# A nanobody against a bacterial Fe2+/Zn2+ uptake regulation protein

Target, the Fe2+/Zn2+ uptake regulation protein: MSKKTGRAEMILREQGARVTPQRVAILMAVAATGDHPDADSVYRHVSREYPHISRDTVYRTLSMMEEKKIIGSVLFGGASKRYDPNTRKHHHLICLRCRRINDFSAKKFDRLEVPSSAMERFTAVRTTVHVEGICDECQDRNRA

Starting nanobody, numbered sequentially along its chain: EVQLVESGGGLVQAGGSLRLSCVASGITLADNINAWYRQPPGNERDWVATIVRGLTIEADSVKGRFTVSRDNAKNTLYLQMNSLEPEDTATYYCWDQSYNIWGQGTLVTVSS

Co-folded model of the target and the binder:
């Protein structure tokens, strides 16, 4: 067992997932560039090391990892789901121009109150703030 | 104010080692996605390594030679670079995904 994969194996085991080299590679590919990859990007990363891996295997593995909370996800604007290697509670800034997603943490957003009347016959599992806007880089380009 | 400051670059012979540091102020690096990128002279910025939740991933071109790490108590990101090659010559930048901020960079020159 390599030191570099030991943490990934531990994460899989803690969440009840069988550890395989392909699953470790998929988890590490989600984390690789920090840019919240979509499933096809993950497939392209993993297929360099595992050229015979199918897209279906990668997509099903990502779904399993999301269900088991090994990874998170962000759905935005009708585009493909983006995967999030950071499972700590956080929120998102989303640039509508370049589609970059940035994580941020804020205790006041963690504590957002949902009115009790809206919660009748509903159990909240998670609250996440998505802030949609235009990043400084995209604003600067448009002012040129 | 939020700031990342790289240090540890310099001139080194091929086969040598360097350790880069990136000290964060105004933010806490713990549990964030952090990465190292590098920009070779006259080229685009390339991804080098990422750390998140204790997972470390290095680009294929540096795998086995470079190791990314983070000391949360010192709020510092590191890049240990071993077996340096002239192709590793670049300005190295640290990055914090949450704030989408970069340091000013530290130059690494590897001579043959």
């Amino acid at each position: 067992m390599s030191k570099k994969t030991g943490r990934a194996e531990m994460i899989l085991r803690e969440q009840g997932a069988r550890v395989t080299p392909q699953r470790v590679a998929i988890l590490m590919a989600v984390a690789a560039t920090g840019d919240h990859p979509d499933a096809d990007s993950v497939y392209r990363h993993v297929s360099r090391e595992y050229p015979h891996i199918s897209r279906d295997t990668v997509y099903r593995t990502l779904s399993m990892m999301e269900e088991k909370k090994i990874i998170g996800s962000v759905l935005f604007g009708g585009a493909s789901k983006r995967y999030d290697p950071n499972t700590r509670k956080h929120h998102h800034l989303i640039c509508l121009r370049c589609r970059r997603i940035n994580d941020f943490s804020a205790k006041k957003f963690d504590r957002l109150e949902v009115p009790s009347s809206a919660m009748e016959r509903f159990t909240a599992v998670r609250t996440t703030v998505h802030v949609e806007g235009i990043c400084d880089e995209c604003q600067d380009r448009n002012r040129a | 104010e939020v700031q990342l400051v790289e240090s540890g670059g310099g001139l080194v012979q091929a086969g040598g080692s360097l350790r880069l540091s990136c000290v964060a102020s105004g933010i806490t690096l713990a549990d964030n996605i952090n990465a190292w990128y590098r920009q070779p002279p006259g080229n685009e910025r390339d991804w080098v390594a990422t750390i998140v939740r204790g997972l470390t991933i290095e680009a294929d071109s540096v795998k086995g030679r470079f190791t990314v790490s983070r000391d949360n108590a010192k709020n510092t990101l590191y890049l240990q670079m071993n077996s340096l090659e002239p192709e590793d010559t670049a300005t190295y930048y640290c990055w914090d995904q949450s704030y989408n901020i970069w340091g000013q960079g530290t130059l690494v020159t590897v001579s043959s």

Every structure and every effect on binding described here was computed, and none was measured.

## The CDR2 loop

The first step was L55I. The nanobody's Leu55 lay against Arg7, Ala8 and Ile11 on a helix of the target. The computed verdict was a loss, and the starting design remained the baseline. The variant could not be placed on the target with confidence, so its contacts were unknown. Since the two residues are equally large and similarly hydrophobic, shape was the likely cause: isoleucine branches closer to the backbone and may have fitted the helix less well.

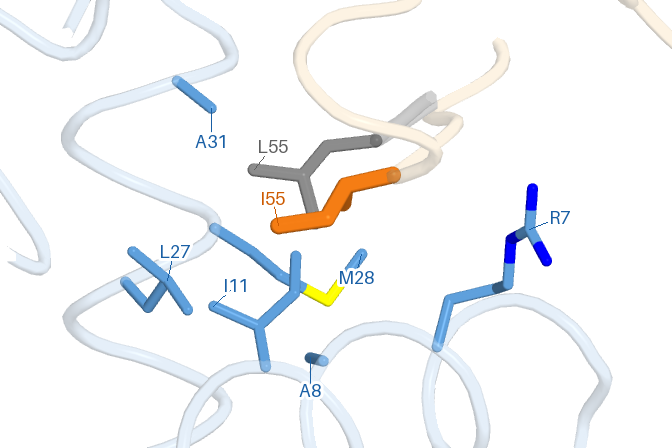
L55I beside target Arg7, Ala8 and Ile11, with the old side chain in gray, the new one in orange and the target's residues in blue. These views use one predicted model apiece and draw its polar contacts as dashes; the text follows the consensus of the predictions, so the two can differ.

Next came I57V, at a nanobody residue that rested on the target's helical Met28, Ala31 and Ala32. With this replacement made, recognition of the target was predicted to improve, and it entered the baseline. Val57 kept the same partners, while elsewhere nanobody Arg53 lost its packing on target Ile11 and nanobody Gln97 lost a backbone hydrogen bond to target Asn102. These changes did not explain the gain, though one carbon fewer may have let the loop sit more easily on the helix.

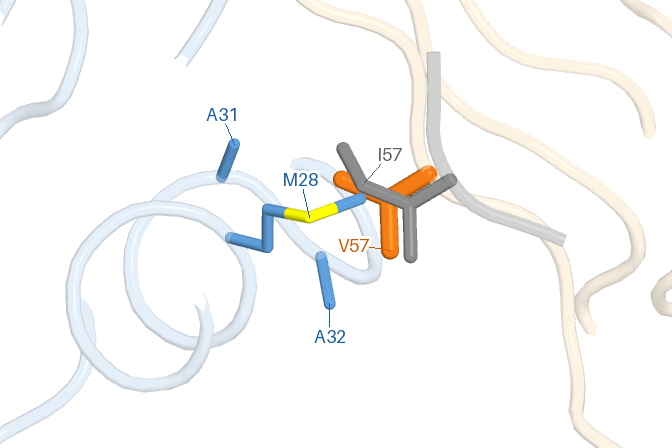
I57V with target Met28, Ala31 and Ala32.

V57Y then put an aromatic ring in place of the valine that touched Met28, Ala31 and Ala32. Binding under this replacement was predicted to be severely impaired, so valine stayed. No reliable pose emerged. Alanines leave a helix surface shallow, and a tyrosine probably could not be accommodated there without pushing the two proteins apart.

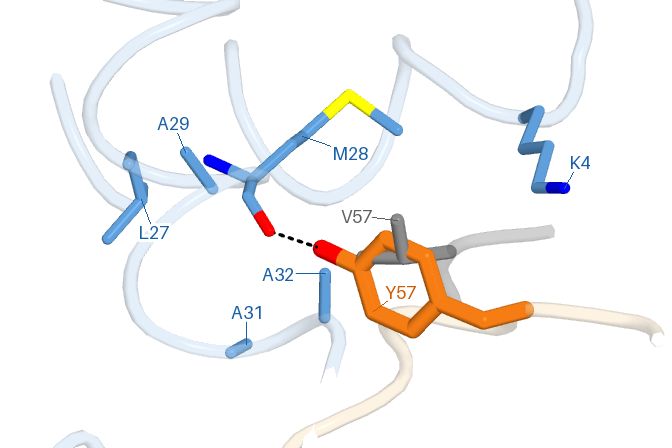
V57Y among target Lys4, Leu27, Met28, Ala31 and Ala32.

R53A shortened a nanobody arginine whose side chain hydrogen-bonded to the target's backbone at Ile70 and Pro85, and both bonded to and lay against Thr87. Its own backbone bonded to target Arg7. Incorporating R53A was expected to reduce affinity sharply, and the baseline kept arginine. The model found no convincing complex. Alanine could in principle preserve the backbone bond, so the loss probably reflected the missing side chain, whose length and hydrogen-bond donors suited the target's loops.

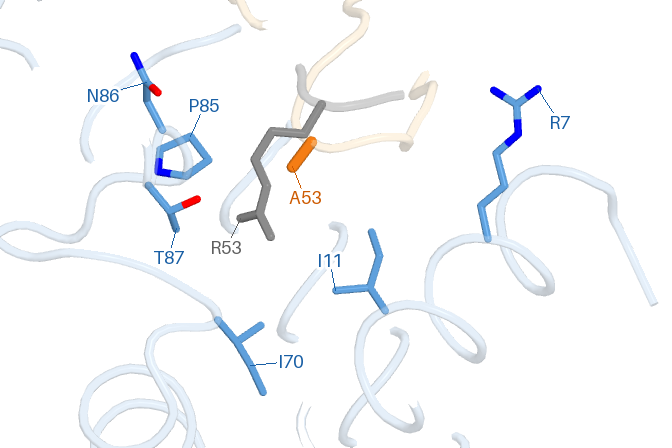
R53A with target Arg7, Ile70, Pro85 and Thr87.

In T50I, the residue replaced was a nanobody threonine hydrogen-bonded to the backbone of target Thr33. The modelled verdict was a heavy loss, and the replacement was dropped. The variant's placement was uncertain. Isoleucine retains threonine's branching but trades the hydroxyl for a larger nonpolar group, which may have removed the bond and crowded the target's backbone at once.

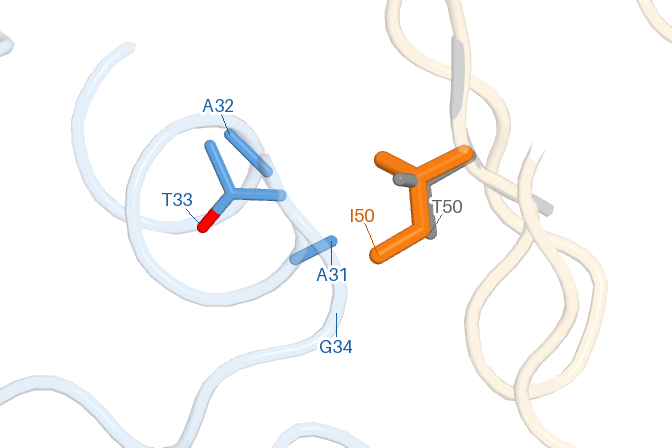
T50I laid onto the earlier design's pose, near target Ala31, Ala32, Thr33 and Gly34.

G54R added a long side chain where the nanobody's Gly54 only grazed target Arg7. Once it was made, recognition was predicted to deteriorate greatly, and glycine was retained. No trustworthy pose was obtained. The new positive charge may have been repelled by Arg7, or the CDR2 turn may have needed backbone angles that glycine adopts most easily. This step could not separate the two explanations.

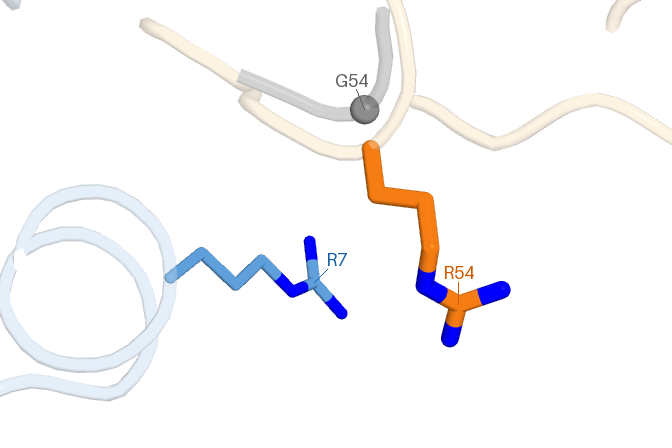
G54R next to target Arg7.

## CDR1 and CDR3

A30K changed a CDR1 alanine that had no persistent contact with the target. Predicted binding under this replacement was essentially preserved, and the baseline was left as it stood. Lys30 found no lasting partner either, suggesting that the position lay outside the interface, where added length and charge mattered little.

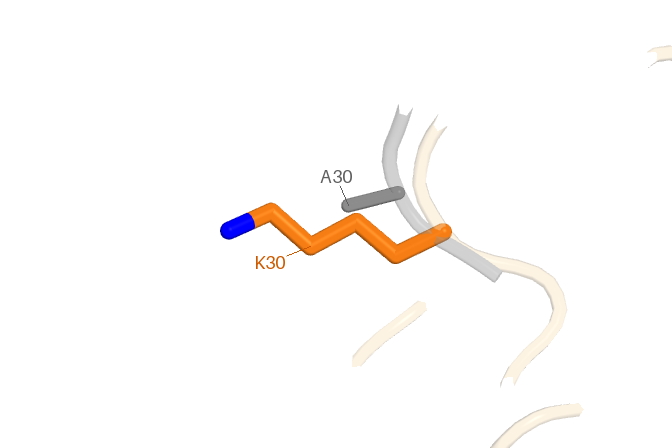
A30K, with no target residue close enough to be drawn.

The following step, Q97H, concerned CDR3. The nanobody's Gln97 hydrogen-bonded to the backbone of target Ile101 and Asp103 and lay along Asn102 and Asp103. Incorporating histidine was expected to reduce affinity, so it was not carried forward. His97 kept the packing and the Ile101 bond but exchanged the Asp103 bond for one to the backbone of target Gly34, while nanobody Ser98 came to rest on Asp103. A rigid, mostly neutral ring may have served this acidic neighbourhood less well than a flexible amide, although the contacts alone did not settle the matter.

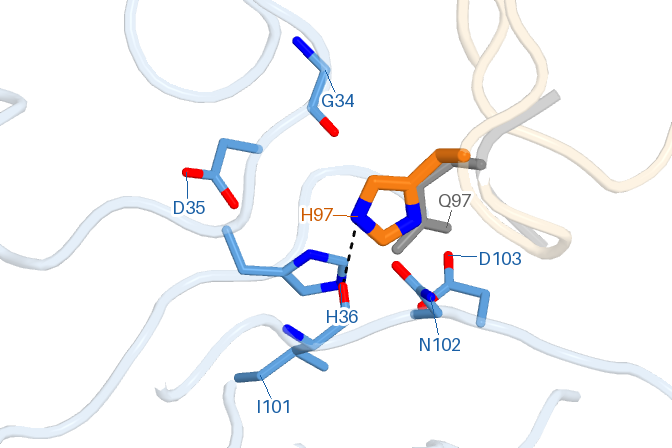
Q97H with target Gly34, Ile101, Asn102 and Asp103.

## The helix face at Met28 and Ala32

V57L returned to the nanobody valine seated on target Met28, Ala31 and Ala32. The computed verdict was a large loss, and Val57 remained. The complex could not be modelled with confidence. Isoleucine, which is the same size as leucine, had been accommodated here, so volume alone was an unlikely explanation. The site seemed to prefer branching at the first side-chain carbon, a feature of both valine and isoleucine.

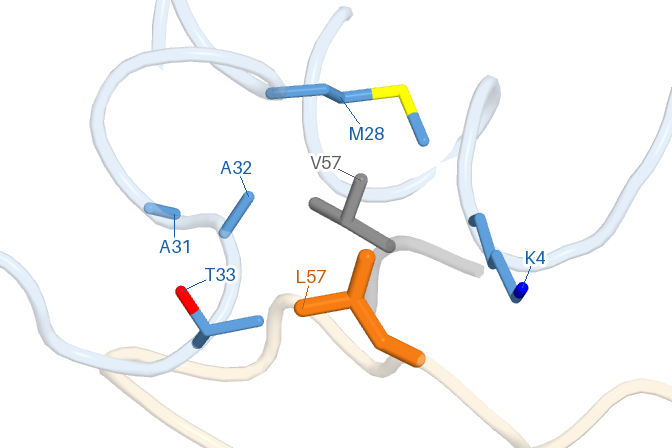
V57L with target Lys4, Met28, Ala31, Ala32 and Thr33.

V57E put a carboxylate in place of the same valine and its nonpolar contacts. With glutamate installed, recognition was predicted to deteriorate severely, and the baseline was unchanged. Again there was no dependable pose. Glutamate lacks valine's branching, and pressing its charge against methionine and alanines would probably strip away water without offering compensation. Any attraction to the nearby target Lys4 was apparently insufficient.

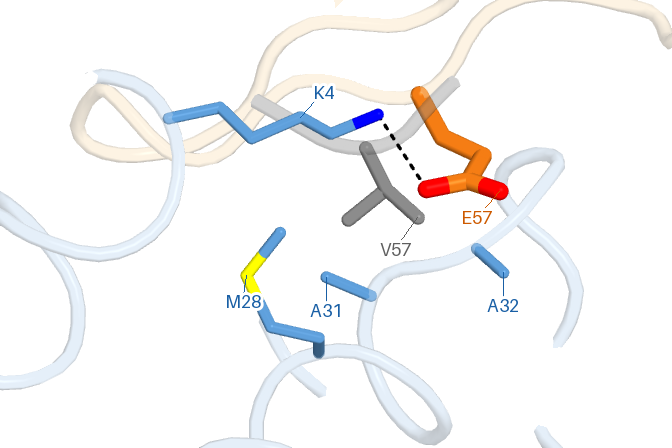
V57E with target Lys4, Met28, Ala31 and Ala32.

## The target's loops and the strand at Asp103

Q97R replaced the nanobody glutamine that bonded to the target's backbone at Ile101 and Asp103 and touched Asn102 and Asp103. Binding under Q97R was predicted to be improved, and this design became the baseline. Arg97 formed salt bridges with target Asp84 and Asp103, hydrogen-bonded to the backbone of Gly34 and Asp35, and lay against His36 and Asp103. In CDR1, Ile33 gained contact with target Asn86, while Asp31 lost its backbone bond to that residue. Histidine had also reached Gly34 without benefit, so the gain more likely came from a long, positively charged side chain meeting the aspartates.

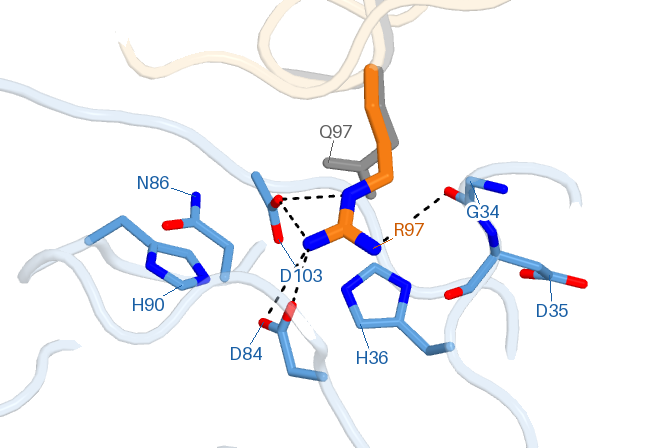
Q97R with target Gly34, Asp35, His36, Asp84 and Asp103.

R97Y exchanged that arginine, with its salt bridges and backbone bonds, for tyrosine. Incorporating it was expected to reduce affinity drastically, and Arg97 was kept. The variant had no well-defined position on the target. A neutral ring cannot form salt bridges and has little freedom to bend between partners, which probably explained the loss and agreed with the result for histidine.

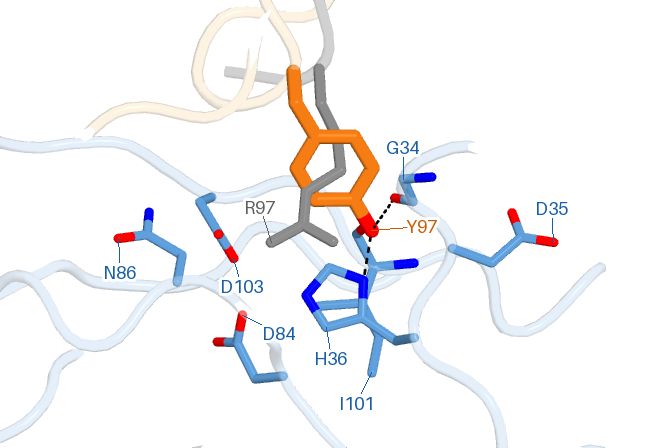
R97Y with target Gly34, Asp35, His36, Asp84 and Asp103.

T50M revisited the nanobody's Thr50, which in this baseline only brushed the target from Ala31 to Gly34. The modelled verdict was a steep loss, so threonine stayed. No credible pose resulted. Like isoleucine, methionine is larger than threonine and has no hydroxyl, and the two outcomes suggested a tight space beside the target's backbone. Light contact had not meant that there was room to fill.

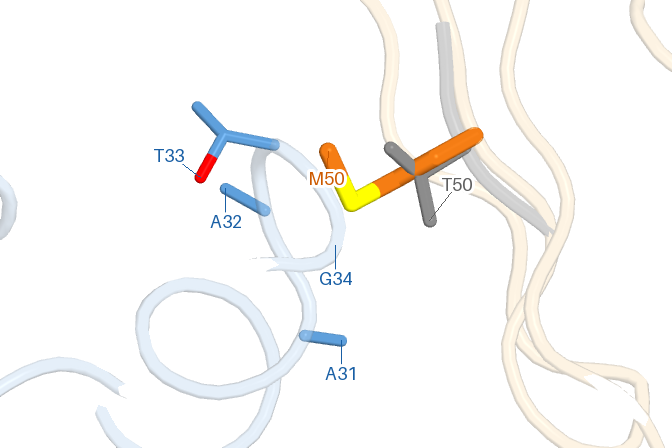
T50M laid onto the earlier design's pose, near target Ala31, Ala32, Thr33 and Gly34.

Y99N altered a CDR3 tyrosine that made only glancing contact with target Asp103. With asparagine in its place, recognition was predicted to improve, and the replacement joined the baseline. Asn99 had no consistent contact with the target, and nanobody Ile33 ceased to touch target Pro85. The contacts offered no explanation for the gain, which may have arisen indirectly through the conformation of CDR3.

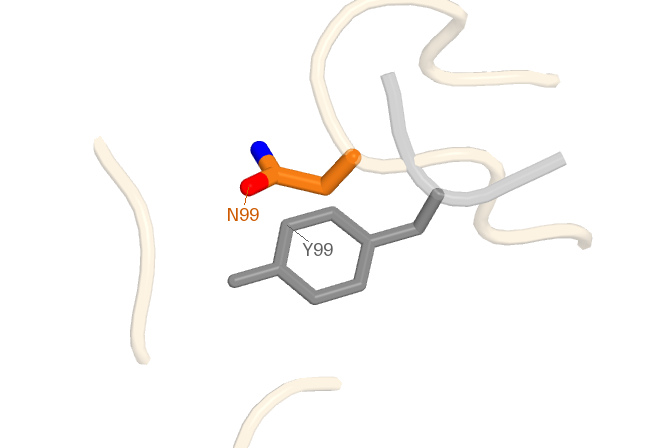
Y99N, with no target residue near enough to be shown.

I33V trimmed the nanobody isoleucine that lay against target Asn86. Predicted binding under this replacement was improved, and it too was carried forward. Val33 still touched Asn86, and nanobody Leu55 gained a contact with target Leu27. The smaller side chain may have allowed the nanobody to settle a little differently, bringing CDR2 closer to the helix bearing Leu27.

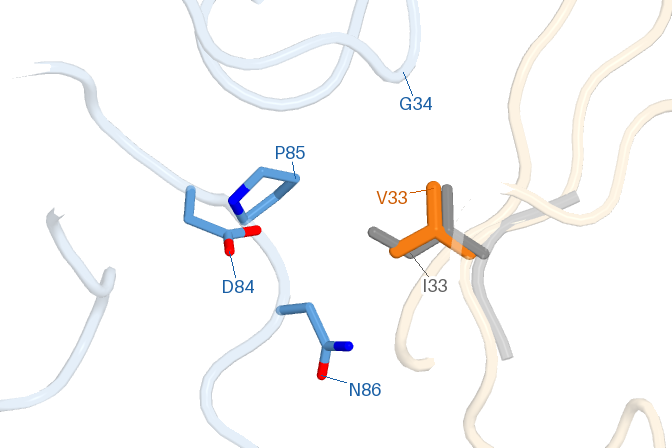
I33V with target Gly34, Asp84, Pro85 and Asn86.

## The assembled interface

The best design combined I33V, I57V, Q97R and Y99N. It was predicted to bind far better than the starting nanobody, with a confidently modelled interface.

Its sequence: EVQLVESGGGLVQAGGSLRLSCVASGITLADNVNAWYRQPPGNERDWVATIVRGLTVEADSVKGRFTVSRDNAKNTLYLQMNSLEPEDTATYYCWDRSNNIWGQGTLVTVSS

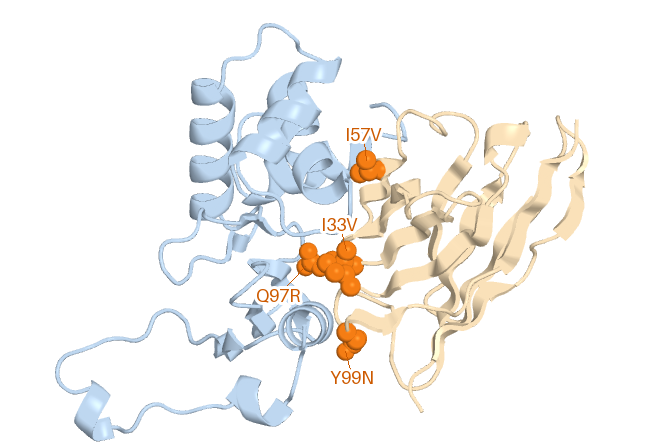
The whole final complex, with the target in pale blue, the nanobody in pale orange and the side chains that differ from the start as orange spheres.

Against this target, the predictions favored small or closely fitted side chains on the helices and long arginines reaching into the polar loops and strands. In CDR2, that meant valine at position 57 on target Met28 and Ala32, leucine at 55 along Arg7, Ala8, Ile11 and Leu27, threonine at 50 by the Ala32 backbone, and glycine at 54. Nanobody Arg53 supplied bonds to the target's backbone at Ile70 and Pro85, and Arg97 paired with target Asp84 and Asp103. Smaller residues were preferred at nanobody positions 33 and 99, while position 30 tolerated lysine.

Other modelled contacts were present in both the starting and final designs but were never tested by replacement. Nanobody Asp31, Glu58 and Asp60 formed salt bridges with target Arg88, Lys4 and Arg48, respectively, and Tyr37, Trp47 and Trp95 met the target's stretch from Ala32 to Gly34.

The predictions argued against larger nonpolar residues at nanobody position 50, alanine at 53, arginine at 54, isoleucine at 55, and rings at 97. At position 57 they disfavored aromatic bulk, negative charge and even leucine, so a matching shape appeared to count for more than hydrophobicity alone.